Engineer: The target is the HicA protein from Syntrophobacter fumaroxidans: MDGCTMNEEEGLDPAQRRTLYEILENSFRAKSGWDKVEGLFRALGAGFADNGDSRIQVFLNDVVAVFHRPYTQKEIHKGALMSVKRFLIQAGVAKPGE

The starting binder is a nanobody, numbered sequentially along its chain: QVKLQESGGGLVQPGGSLRLSCASSVPISSLFLMGWYRQAPGKQRELVAGIFRSGRIYYADSVKGRFTISRDDAKNTVFLQMNSLTTEDTAVYYCNAVLKRGGTYSSYWGQGTQVTVSS

Structure prediction before any mutation:
């Protein structure tokens, strides 16, 4: 898993690398997209804390963000995806190959 | 296991200031992150400001330049100085502490303190 990206892509499988690339390029659209985003966060080494409702705190590289987990999910709303992208950028995560 | 008590909320006119305090039952130097969240009526709880054990600080865009988070380790207290308040800042403000033990994060919350900005 080396030679393609920065340190954070260690432990990413090919689908997770595609998800990361698509988020950073504003092209991510997927049913059950939140599950893919959470899987990506976990593979990047993020920590999670639950506050007892549908909100979760996510921690990566001394950056924190709060996300809403929908009860049933089709596609992630564009505003939520921009928040995911901003979080990854703030946490220092780069596109695969960059 | 971590108890948090907020204080300093109240009624204030637009343009005014308030200082919130959050006292911790454990040394705040042992906590991974402390911060402030707020929840306005009919809205979801949102992160306002946070201070990591490392000293790194986060602010939501809506409060940058108006709010300042700080800590006093000797008093086991985190503060939120809120200046230039508007009616959009009206909410219940919650103190939050995150304890990290190994790979596990545990989140603790205070009971909340009401901030009302009204003319």
């Amino acid at each position: 898993m080396d030679g393609c990206t920065m340190n954070e892509e260690e432990g990413l499988d090919p689908a997770q690398r595609r998800t990361l690339y698509e988020i950073l390029e504003n092209s991510f659209r997927a049913k059950s997209g939140w599950d893919k985003v959470e899987g990506l966060f976990r593979a990047l080494g993020a920590g999670f804390a639950d506050n007892g409702d549908s909100r979760i705190q996510v921690f990566l590289n001394d950056v924190v963000a709060v996300f809403h987990r929908p009860y049933t999910q089709k596609e992630i709303h564009k505003g939520a995806l921009m928040s995911v992208k901003r979080f990854l950028i703030q946490a220092g995560v780069a596109k695969p190959g960059e | 296991q971590v108890k948090l008590q907020e204080s300093g909320g109240g009624l204030v006119q637009p343009g005014g200031s308030l200082r919130l305090s959050c006292a911790s039952s454990v040394p705040i130097s042992s906590l991974f992150l402390m911060g402030w969240y707020r929840q306005a009526p009919g809205k979801q709880r949102e992160l306002v400001a946070g201070i990591f054990r490392s000293g790194r600080i986060y602010y939501a865009d809506s409060v940058k330049g108006r709010f300042t988070i700080s800590r006093d380790d000797a008093k086991n207290t985190v503060f939120l100085q809120m200046n230039s308040l508007t009616t959009e800042d009206t909410a219940v403000y919650y103190c939050n502490a995150v304890l990290k033990r190994g790979g596990t994060y545990s989140s603790y919350w205070g009971q909340g303190t009401q901030v009302t900005v009204s003319s």

Analyst: All structures and binding effects here are computed, not measured.

Engineer: The first mutant has F32→V in CDR1 and V98→L in CDR3. Both original residues pack against target F59. Does it bind more tightly than our template, the starting nanobody?

Analyst: No, far less tightly, by prediction, and it has no reliable pose. Shrinking one side chain while enlarging the other may spoil the fit around F59.

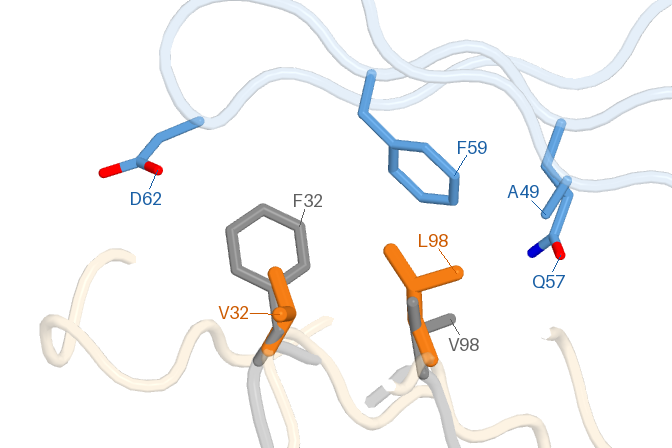
V98→L and F32→V near target A49, Q57, F59 and D62, with old side chains gray, new ones orange and target residues blue. Dashes in these pictures mark polar contacts in a single prediction; only those that persist from model to model count as bonds in the text.

Engineer: In CDR2, F52 rests on target D62, V63 and V64, while Y58 grazes V64. Do F52→H and Y58→V strengthen the hold?

Analyst: No, predicted binding weakens, and the placement becomes uncertain. Polar histidine may cover those valines poorly, though Y58→V could contribute.

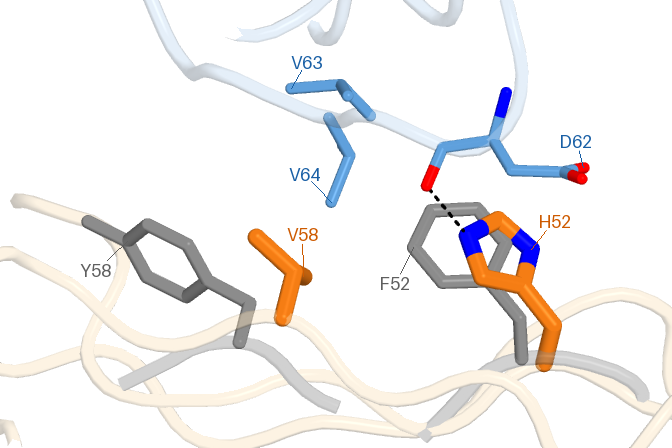
F52→H and Y58→V beside target D62, V63 and V64.

Engineer: CDR3's N96 and S107 both hydrogen-bond to target Q57. If built, would N96→W with S107→D beat the template?

Analyst: Probably not; it is expected to fall far short, with no dependable pose. A bulky ring and a new charge may disrupt the polar fit around Q57.

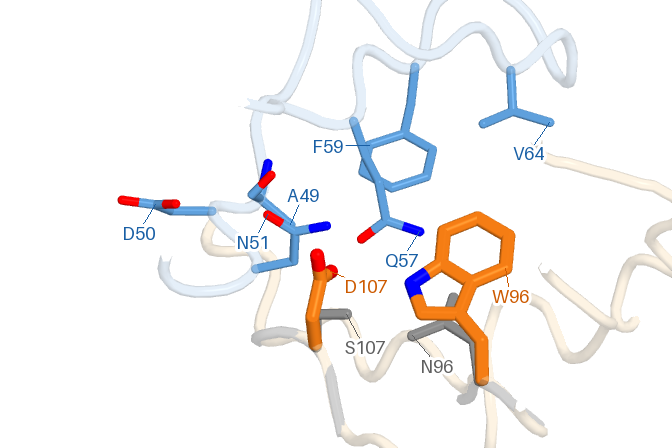
N96→W and S107→D, overlaid on the template's pose, near target N51, Q57 and F59.

Engineer: CDR2's R56 hydrogen-bonds to the backbone of target N61 and leans on D62. CDR3's Y105 lies against target G47 and F59. With R56→L and Y105→H, is binding stronger or weaker?

Analyst: Much weaker in the prediction, which cannot place the binder with confidence. Leucine lacks arginine's hydrogen-bonding tip and histidine offers a smaller ring; either could matter.

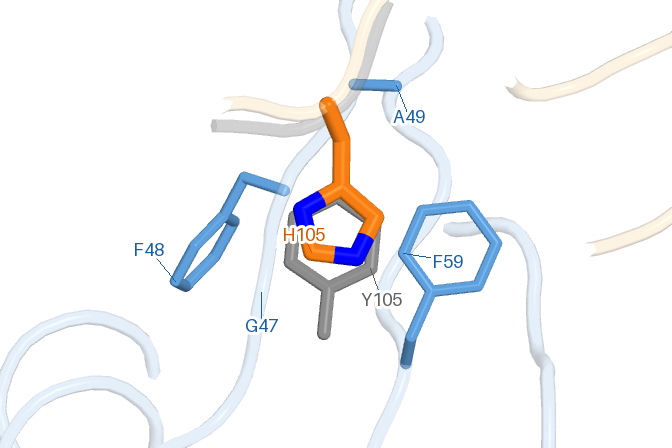
Y105→H, overlaid on the template's pose, beside target G47, F48, A49 and F59.

Engineer: Does pairing R56→L with Y105→I, at those same contacts, give tighter binding?

Analyst: No, it is predicted to be far looser, again without a settled pose. The shared R56→L is a suspect, but both mutants also lose the tyrosine.

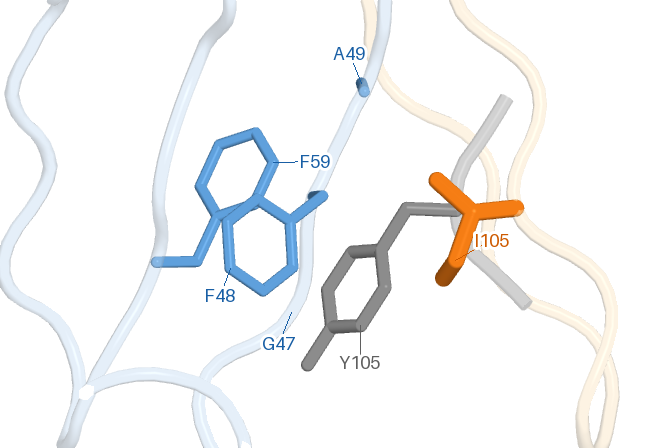
Y105→I, overlaid on the template's pose, beside target G47, F48, A49 and F59.

Engineer: Do V98→L, at the contact with target F59, and S107→D, at the bond to target Q57, strengthen the grip?

Analyst: No, computed binding drops sharply and no clear pose emerges. Leucine may crowd the site, or aspartate may be unwelcome near target D50.

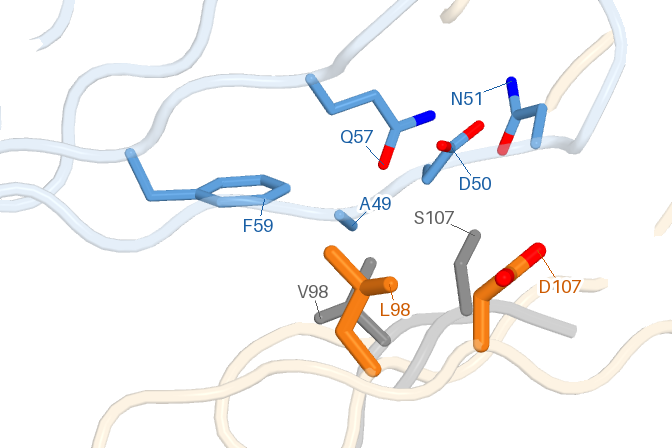
S107→D and V98→L near target D50, Q57 and F59.

Engineer: Would F52→N with Y105→W beat the template? They replace the rings on target D62 to V64 and on target G47 and F59.

Analyst: Probably not; the prediction is much poorer and the pose unreliable. Asparagine gives up hydrophobic surface, while tryptophan may be too large.

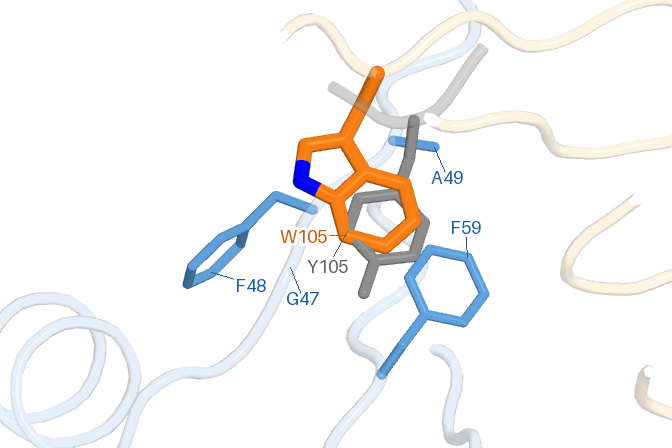
Y105→W beside target G47, F48, A49 and F59.

Engineer: At those same rings, take F52→V and Y105→F. Stronger or weaker?

Analyst: Far weaker, as modelled, with no convincing placement. Y105→F removes only a hydroxyl, so I suspect valine is too short to replace F52.

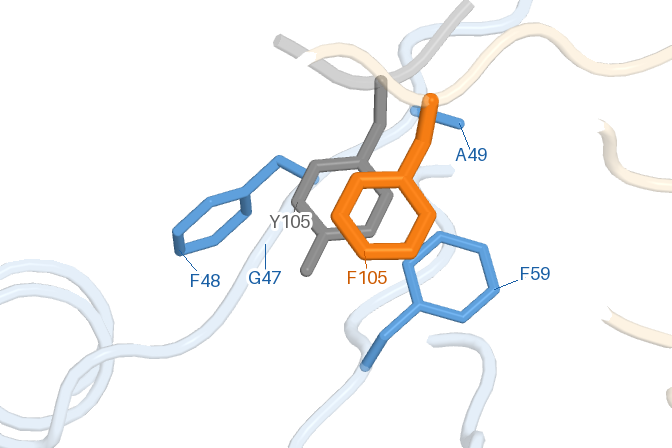
Y105→F beside target G47, F48, A49 and F59.

Engineer: Now Y105→F, at target G47 and F59, comes with Y58→R, at the light contact with target V64. Does it bind more tightly?

Analyst: No, about as tightly, by prediction, so the template stays. F105 covers target G47, F48, A49 and F59. R58 brushes target D62, V63 and Q90, and binder R56 loses its bond to the target's N61 backbone. The hydroxyl at 105 looks dispensable, which adds suspicion to F52→V.

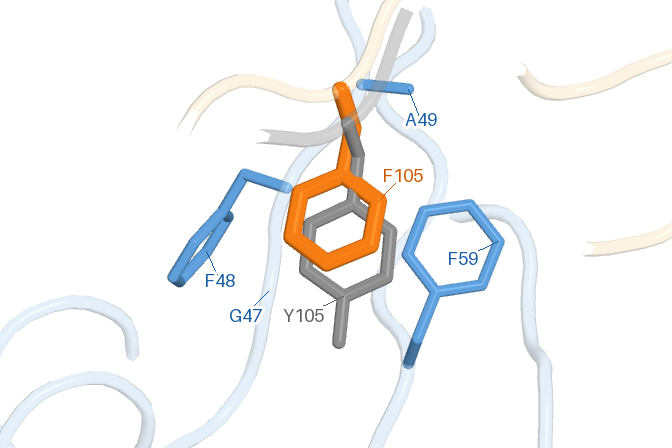
Y105→F against target G47, F48, A49 and F59.

Engineer: V98 touches target F59, and S107 bonds to target Q57. Do V98→Q and S107→Y strengthen binding?

Analyst: No, the prediction is far weaker, with the pose unresolved. Glutamine brings polarity to a hydrophobic contact, and tyrosine may not fit where serine does.

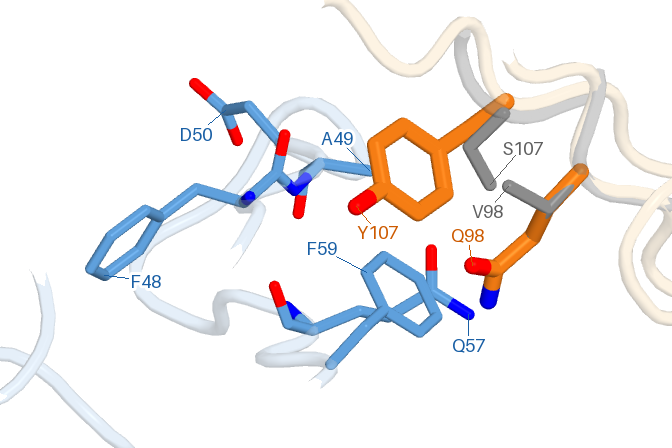
S107→Y and V98→Q, overlaid on the template's pose, near target A49, Q57 and F59.

Engineer: Would Y58→G with S107→D outdo the template? The old residues skim target V64 and bond to target Q57, respectively.

Analyst: Probably not; expected binding falls steeply, without a trustworthy pose. Every mutant carrying S107→D has fared badly, though always with a second mutation. Here glycine could also loosen CDR2.

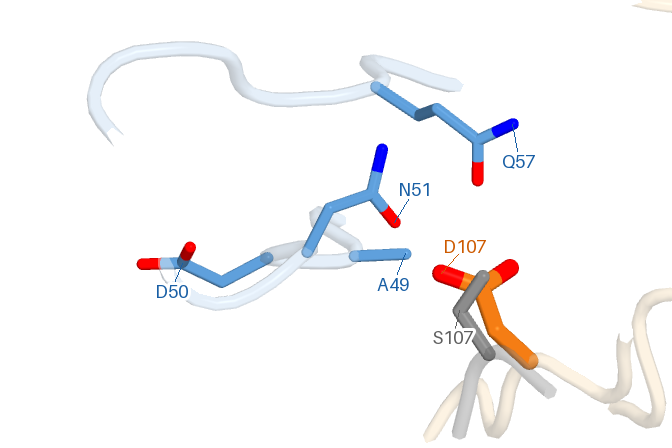
S107→D near target A49, D50, N51 and Q57.

Engineer: In CDR2, I57 has no steady target contact, and Y58 only skims target V64. With I57→L and Y58→H, stronger or weaker?

Analyst: Stronger, by prediction, so this becomes the template. H58 packs against V64, while L57 still makes no lasting contact. The smaller ring may settle more closely, though leucine could help indirectly.

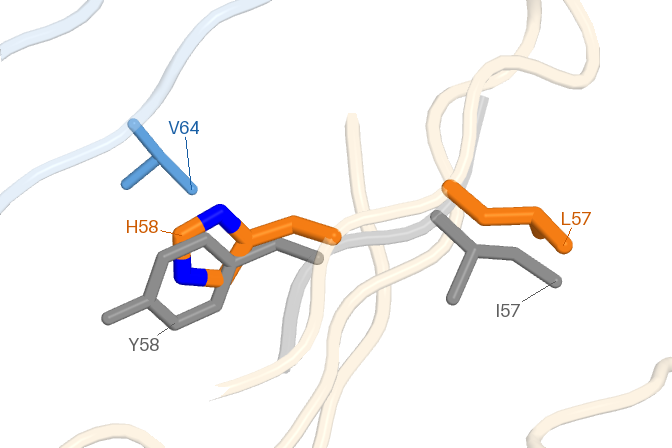
Y58→H and I57→L, shown with target V64.

Engineer: On this template, F52 covers target D62 to V64 and N96 bonds to target Q57. Do F52→K and N96→H give tighter binding?

Analyst: No, modelled binding is far looser and the placement doubtful. Lysine might complement D62's charge but seems a poor cover for the valines, and histidine may disturb the Q57 bond.

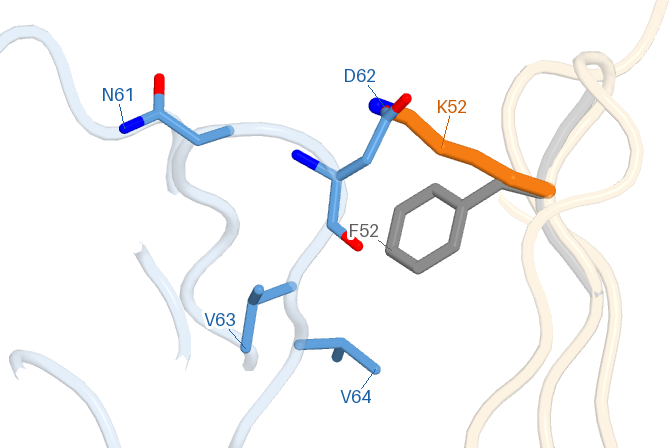
F52→K, overlaid on the template's pose, near target N61, D62, V63 and V64.

Engineer: F32 packs against target F59, while CDR3's S106 has no steady contact. Do F32→H and S106→T strengthen the hold?

Analyst: No, predicted binding stays roughly level, and we keep the template. H32 only brushes target F59 and D62, and T106 stays out of contact. Binder R56 gains a bond to the target's Q90 backbone, while binder Y105 leaves target A49 and binder W109 loses a bond to target N51. These shifts may offset each other.

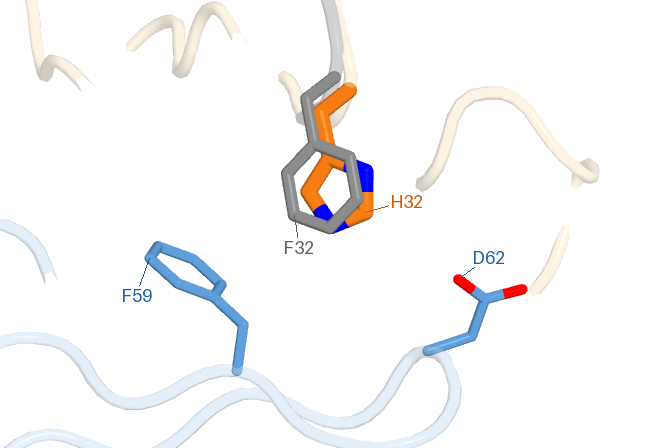
F32→H near target F59 and D62.

Engineer: CDR1's L33 packs against target F59 and V64, and CDR2's S54 hydrogen-bonds to target D62. Would L33→F with S54→T beat the template?

Analyst: Most likely, yes; the prediction improves, and both mutations join the template. F33 keeps leucine's partners, and T54 keeps the bond while also packing against D62. Binder Y37 gains packing on target Q57, and binder F52 on target F59. The added ring and methyl group plausibly fill space, but their effects can't be separated.

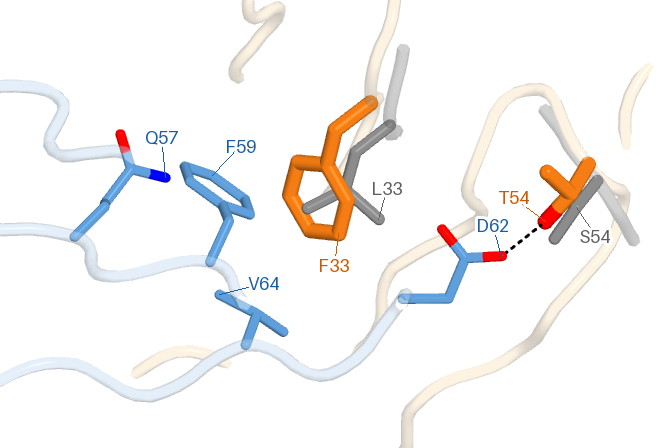
L33→F and S54→T near target Q57, F59, D62 and V64.

Engineer: Neither R53 in CDR2 nor K100 in CDR3 steadily touches the target. With R53→Q and K100→R, stronger or weaker?

Analyst: Neither; the prediction is about equal, so the template stands. The replacements also stay out of steady contact, which probably explains it.

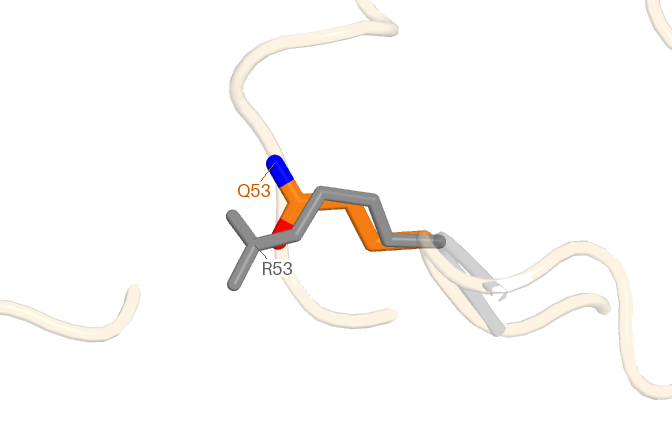
R53→Q, with no target residue close enough to draw.

Engineer: F52 now spans target F59 and D62 to V64, while Y105 covers target G47 to A49 and F59. Do F52→P and Y105→F tighten binding?

Analyst: No, it is predicted to be far weaker, with no credible pose. Since Y105→F was tolerated alongside Y58→R, proline is the likelier cause: it removes the aromatic ring and constrains the backbone.

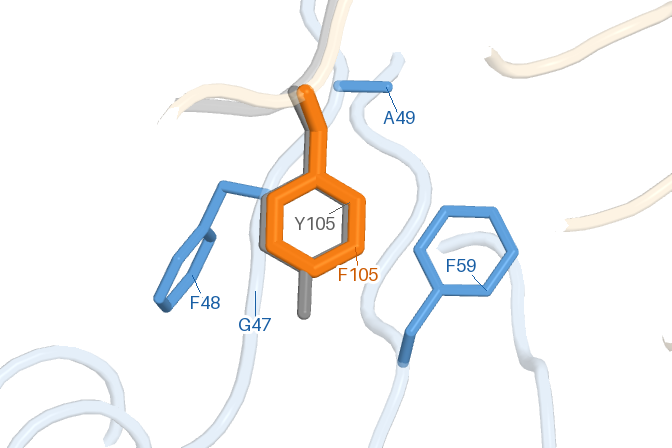
Y105→F beside target G47, F48, A49 and F59.

Engineer: Do F52→M, at that same patch, and N96→Y, at the bond to target Q57, strengthen the grip?

Analyst: No, computed binding weakens. M52 keeps target F59 and D62 but loses V63 and V64. Y96 bonds to and packs against Q57, yet binder S107 loses its own bond there, and binder Y37 leaves target V66. Methionine seems to cover less, and tyrosine may displace its neighbors.

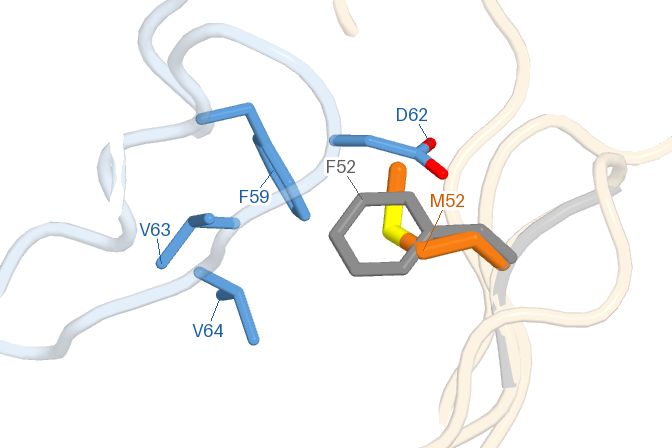
F52→M near target F59, D62, V63 and V64.

Engineer: T54 bonds to and packs against target D62, and S107 bonds to target Q57. Would T54→L with S107→G beat the template?

Analyst: Probably not; it is predicted to fall far short. L54 scarcely reaches D62, and G107 makes no steady contact. Both mutations remove a hydrogen-bonding hydroxyl, which likely explains the loss.

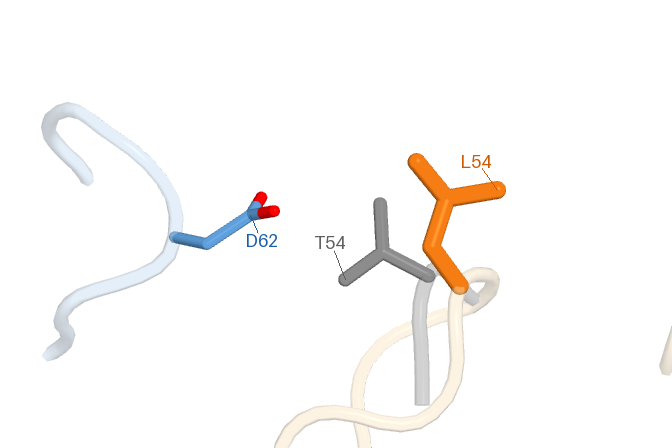
T54→L beside target D62.

Engineer: Which design comes out best overall?

Analyst: The template carrying L33→F, S54→T, I57→L and Y58→H. Its predicted binding is far better than the starting nanobody's, with moderate confidence in the interface.

Its sequence is: QVKLQESGGGLVQPGGSLRLSCASSVPISSLFFMGWYRQAPGKQRELVAGIFRTGRLHYADSVKGRFTISRDDAKNTVFLQMNSLTTEDTAVYYCNAVLKRGGTYSSYWGQGTQVTVSS

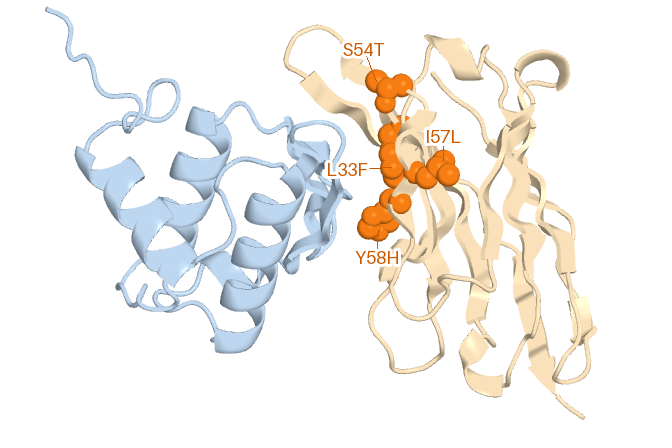
The final complex, with the target pale blue, the binder pale orange and side chains that differ from the start as orange spheres.

Engineer: What does this target want from a binder?

Analyst: The predictions favor hydrophobic, largely aromatic cover over the target's strands, especially F59 and V64. Binder F33 and F52 reach both, F32, V98 and Y105 surround F59, and L47 and H58 meet V64. Position 105 appears to accept tyrosine or phenylalanine.

They also favor hydrogen-bonding partners for the target's polar residues: binder Y37, N96 and S107 for Q57, and a small hydroxyl side chain at 54 for D62, with R56 packed alongside. In the framework, binder D61 forms a salt bridge with target R86, while binder R45 sits near the like charge of target R55; no mutant tests either.

Because the mutations come in pairs, individual blame is uncertain. Still, the predictions argue against replacing F52, enlarging N96 or V98, putting leucine at 54 or 56, or trading S107 for a charged, bulky or absent side chain.